Student: The target is a DUF1937 domain-containing protein from the Parcubacteria group: MNSQRLTTKSAGAEKSLFELALQAIKEIEVKKGSVIQFCGPISTGGFGNIDENIECISSTIQAAEKIGIPVFNQMAYERRMDLILENHTGYDYPLLEFFYKPILESGKIGALLFLPLWETSVGSKWEHDFAKSINIPVFYLEGPFIVEIRTIYEKIKSPS

The starting nanobody, numbered sequentially along its chain, is: QVQLVESGGGSVQPGGSLRLSCVVSGYTSSRAIIGWFRQVPGKGLEWVSGIARRSGSTYYADSVKGRFTISQDNAKNTVYLQMNSLKPEDTAMYYCAAIVKDDTTGLPTSYWGKGTQVTVSS

Tutor: All structures and binding outcomes here are computed predictions, not measurements.

Student: What happens in the first trial, with T105D in the binder's CDR3?

Tutor: It is predicted to impair binding. T105 only grazes target S59, and with aspartate the binder cannot be placed confidently. So light a contact explains little, though added negative charge may be unwelcome at a site with several glutamates.

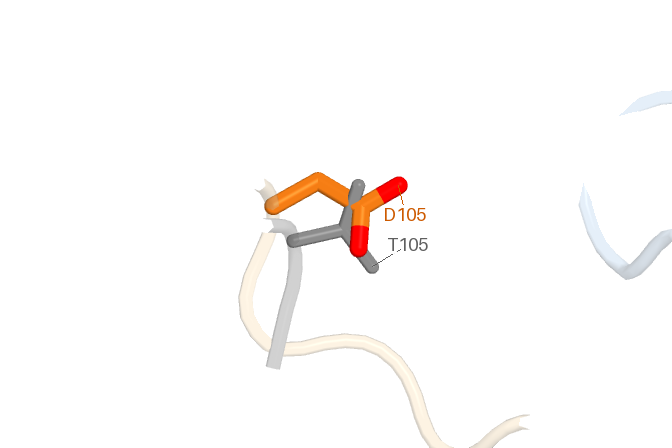
T105D is shown with the old side chain gray and the new one orange; target residues, blue in close-ups, are too distant to appear. Only one of the repeated predictions is pictured each time, with dashes for its possible hydrogen bonds; some don't hold up in repeat predictions, and the text doesn't count them.

Student: And I99L, also in CDR3?

Tutor: Predicted binding is about the same, so isoleucine stays. I99 rests against target P116 and L117, while leucine keeps P116 and trades L117 for F47, apparently an even exchange of hydrophobic contacts.

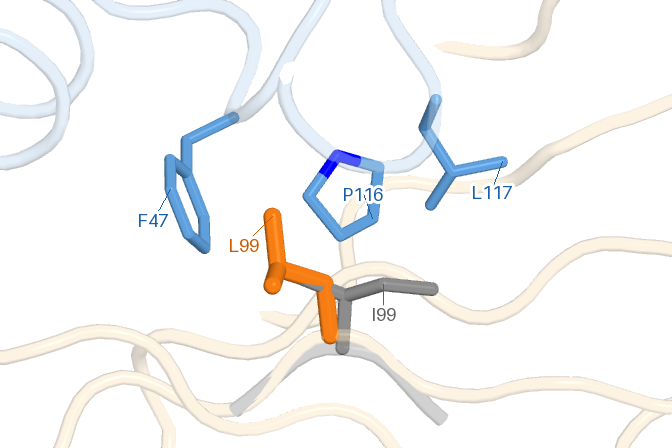
I99L is shown with target F47, P116 and L117.

Student: What does Y59S do in CDR2?

Tutor: This change is predicted to diminish binding. Y59 hydrogen-bonds to the target backbone at G45, G46 and G48, and lies against G45, G46 and T120. The serine variant has no reliable placement. Glycines leave their backbone accessible, but serine is probably too short to reach it.

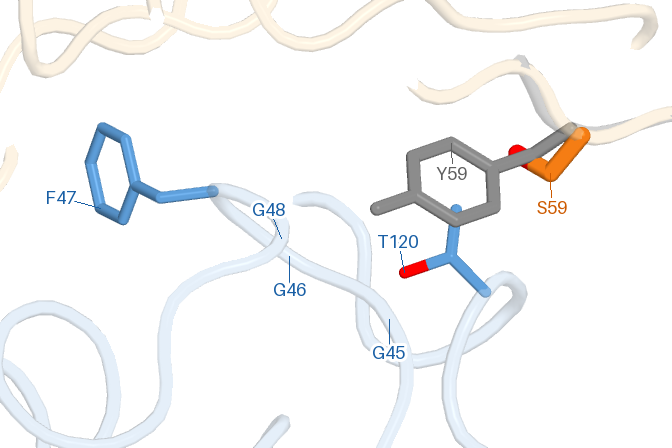
Y59S, laid onto the earlier design's pose, appears with target G45 to G48 and T120.

Student: How about P108S in CDR3?

Tutor: Serine here is predicted to impair binding. P108 nestles against target C56 and F145, and without it the binding arrangement is uncertain. Proline may supply both a nonpolar surface and a stiffer loop.

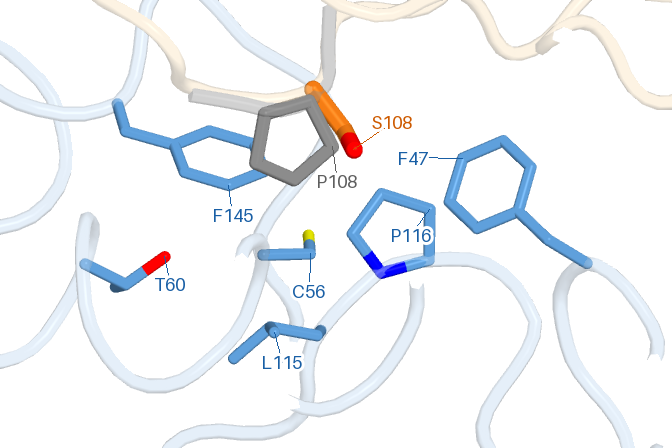
P108S is shown among target residues including C56, P116 and F145.

Student: What comes of S55L in CDR2?

Tutor: The prediction is diminished binding. Binder S55 hydrogen-bonds to the backbone of target F47, whereas the leucine variant yields no trustworthy complex. Leucine lacks the hydroxyl for that bond and may also crowd the loop.

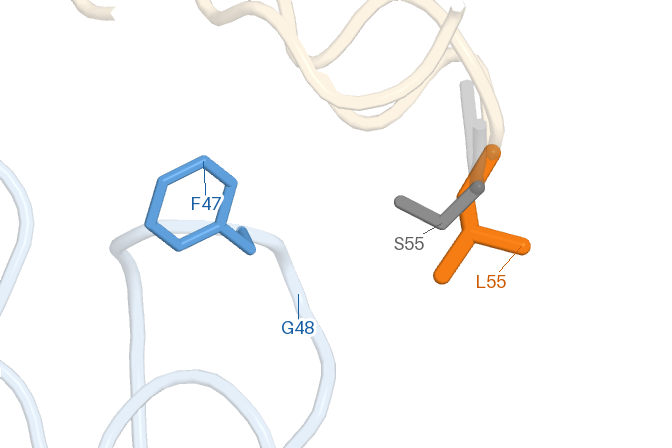
S55L appears beside target F47 and G48.

Student: Back in CDR3, what about P108D?

Tutor: It is predicted to impair binding severely, and the binder's position becomes uncertain. As with serine, the ring that meets target C56 and F145 is gone. Putting a charge by that nonpolar patch could explain the greater penalty.

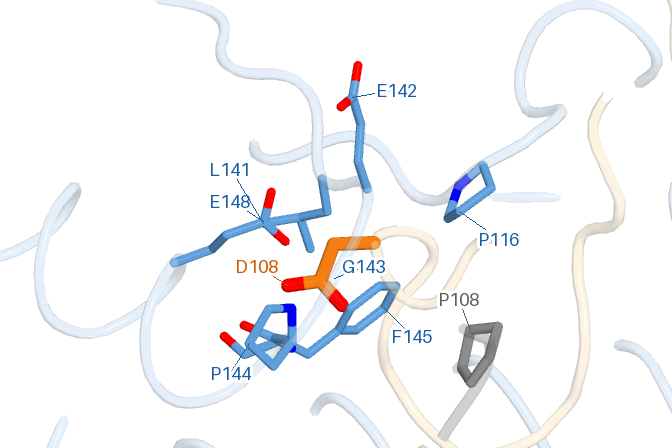
P108D, laid onto the earlier design's pose, appears with target residues including P116, E142, F145 and E148.

Student: And S57A in CDR2?

Tutor: It leaves predicted binding essentially unchanged and is not kept. Serine and alanine both just brush target G48, suggesting that the hydroxyl contributes little.

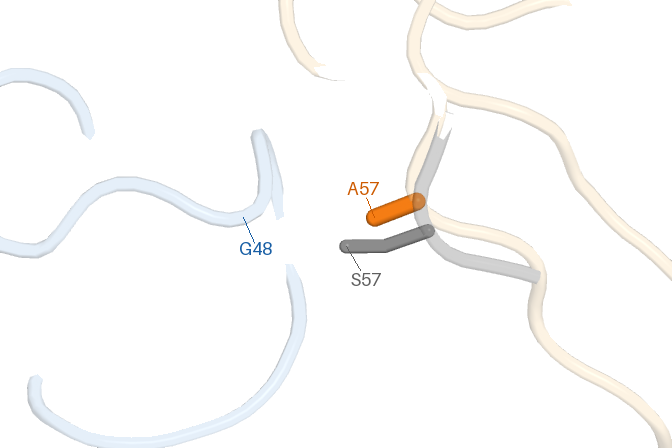
S57A is shown next to target G48.

Student: How does I33V in CDR1 fare?

Tutor: It is predicted to boost binding greatly and enters the working design. I33 contacts target G46, F47 and L117; valine, one carbon smaller, keeps F47 and L117. Elsewhere, binder S55 now rests against target G48, and binder K101 loses its packing against target E55. The smaller residue may let the surfaces settle together, though these shifts hardly explain so large a gain.

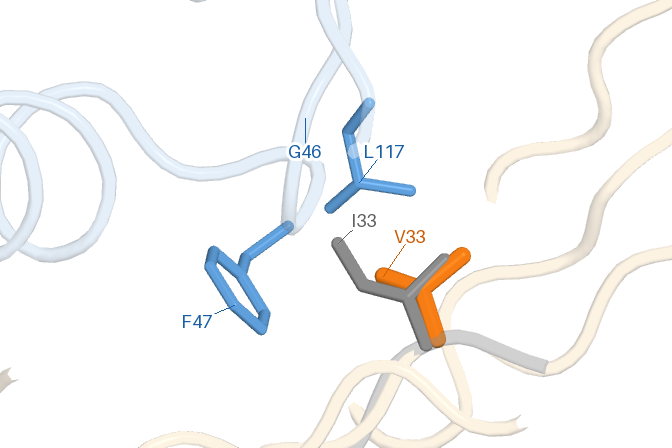
I33V is shown with target G46, F47 and L117.

Student: What is the effect of A52K in CDR2?

Tutor: Binding is predicted to diminish sharply. Binder A52 sits against target F47, and with lysine no dependable arrangement emerges. A long, charged side chain probably fits poorly where a methyl group meets the phenylalanine.

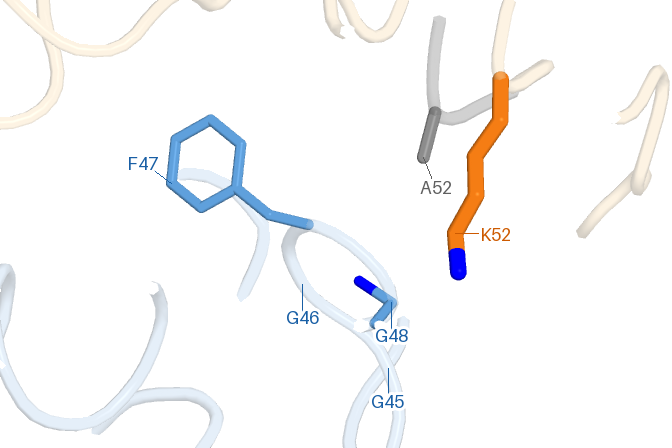
A52K appears with target G45, G46, F47 and G48.

Student: What about K101L in CDR3?

Tutor: This is predicted to improve binding, and it joins I33V in the working design. Before the change, K101 lies against target F47 and E52, hydrogen-bonds to the E52 backbone and forms a salt bridge with E55. Leucine gives up the polar bonds, keeps the packing and adds target C56, while binder R31 gains packing against E52. Covering this partly nonpolar patch seems worth more than the charge pair.

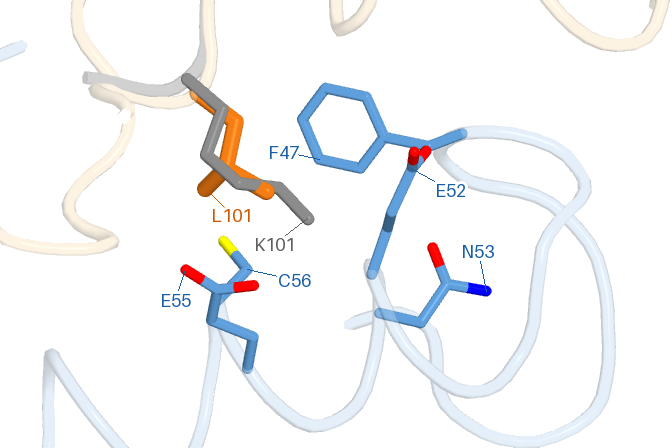
K101L is shown with target F47, E52, N53, E55 and C56.

Student: And I99V in the same loop?

Tutor: Valine is predicted to boost binding, so it is carried forward too. It touches target P116 and L117 just as isoleucine does. Binder framework residue F37 gains contact with target E119, while binder S110 loses a hydrogen bond to the backbone of target E142. Since leucine makes little difference in the earlier design, smaller size may be what helps.

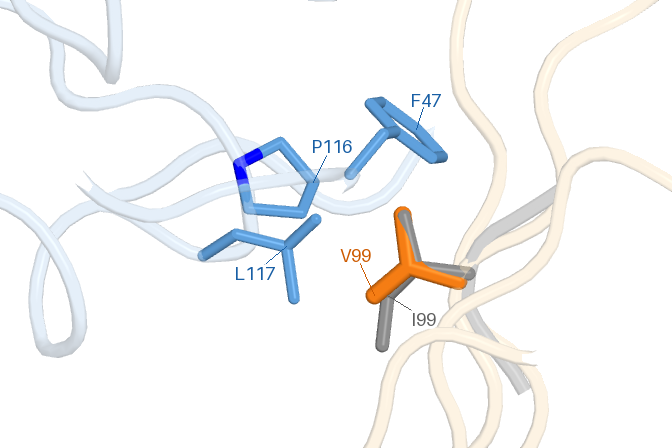
I99V appears with target F47, P116 and L117.

Student: What does A52R do in CDR2?

Tutor: It is predicted to impair binding greatly. Arginine retains alanine's contact with target F47 and adds a hydrogen bond to its backbone. However, binder S55 loses its own bond to F47 and its contact with G48, and binder Y59 loses its bond to target G45. Together with the lysine result, this suggests that bulk here disrupts the neighbors' hold on the loop.

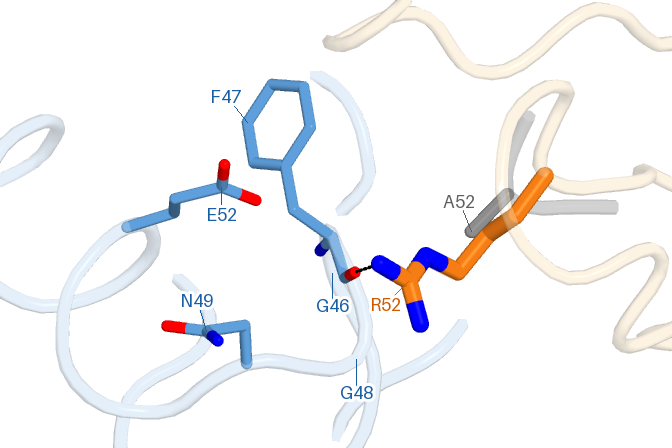
A52R is shown with target G46 to N49 and E52.

Student: How about A32N in CDR1?

Tutor: Predicted binding holds roughly steady, and the working design keeps alanine. Either residue only skims target F47, so the amide apparently finds little to do.

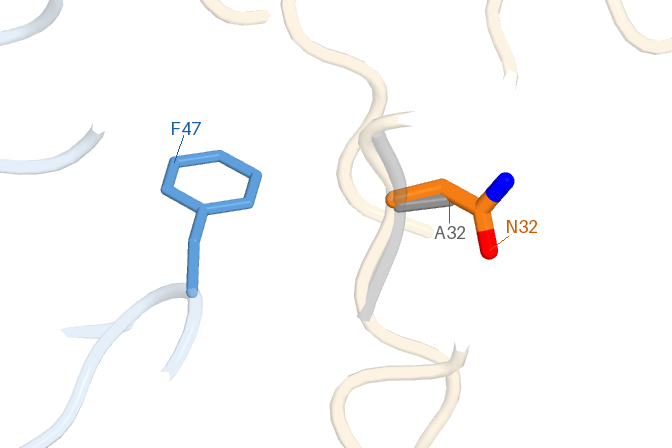
A32N appears beside target F47.

Student: What happens with Y59L in CDR2?

Tutor: Leucine is predicted to diminish binding. It still touches target G45 and T120, but loses tyrosine's packing against G46 and its hydrogen bonds to the glycines. Binder A52 and S55 also lose their contacts with that loop. With serine falling short as well, the position seems to need tyrosine's combination of ring, reach and hydroxyl.

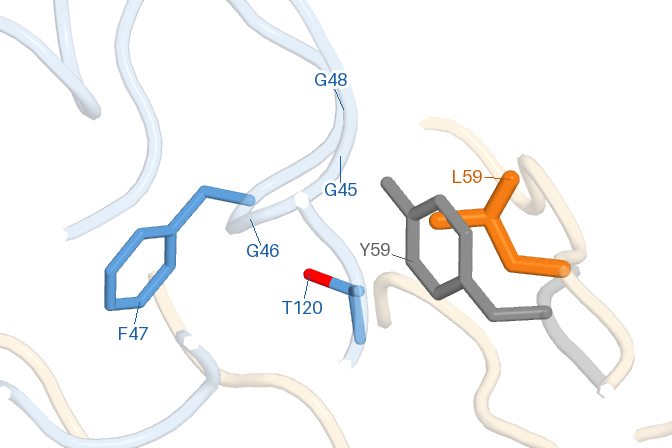
Y59L is shown with target G45 to G48 and T120.

Student: And L107E in CDR3?

Tutor: The prediction is strongly impaired binding. L107 leans on target S59 and T60, whereas the glutamate variant cannot be positioned with confidence. Burying a charge against that helix is probably costly.

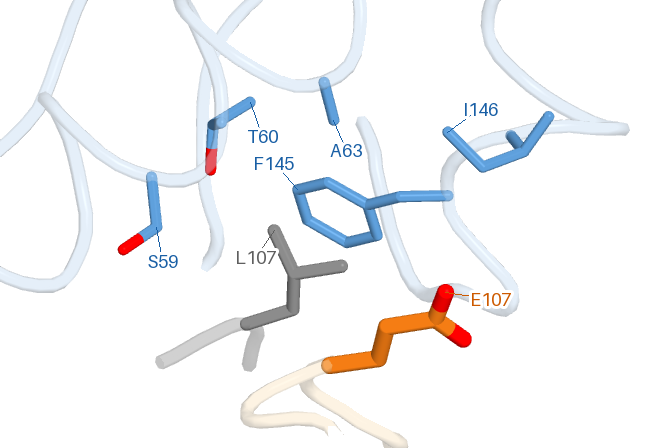
L107E, laid onto the earlier design's pose, appears with target S59, T60, A63, F145 and I146.

Student: Which design comes out best overall?

Tutor: The one carrying I33V, K101L and I99V, which together are predicted to improve binding greatly over the start, with a confidently modelled interface: QVQLVESGGGSVQPGGSLRLSCVVSGYTSSRAVIGWFRQVPGKGLEWVSGIARRSGSTYYADSVKGRFTISQDNAKNTVYLQMNSLKPEDTAMYYCAAVVLDDTTGLPTSYWGKGTQVTVSS

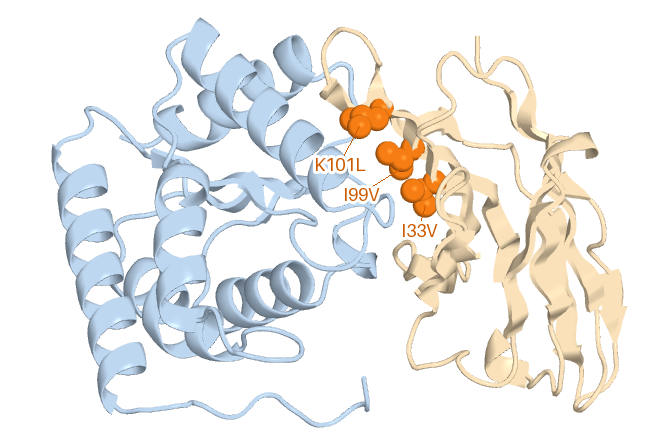
The whole final complex has the target in pale blue, the binder in pale orange and the changed side chains as orange spheres.

Student: What does this target want from a binder?

Tutor: The predictions favor a close fit around the target's G45 to G48 loop: binder Y59 and S55 to hydrogen-bond to its backbone, and a small A52 against F47. They favor compact hydrophobic valines at binder positions 33 and 99, by target L117, and leucine at 101, over target F47 and C56. Nonpolar binder residues L107 and P108 cover the target's helix at C56, S59 and T60, with the proline also reaching P116 and F145.

Around these, binder R31 and R54 form salt bridges with target E55 and E52, respectively. Binder F37 and W47 meet target E119, and binder S110 and W112 meet target E142, although no trial tests any of these positions.

The predictions argue against long, charged side chains at binder position 52, acidic ones at 105, 107 or 108, and giving up the proline at 108 or the hydrogen bonds at 55 and 59. They favor judging each change by the whole interface, since a new bond can come at the expense of its neighbors.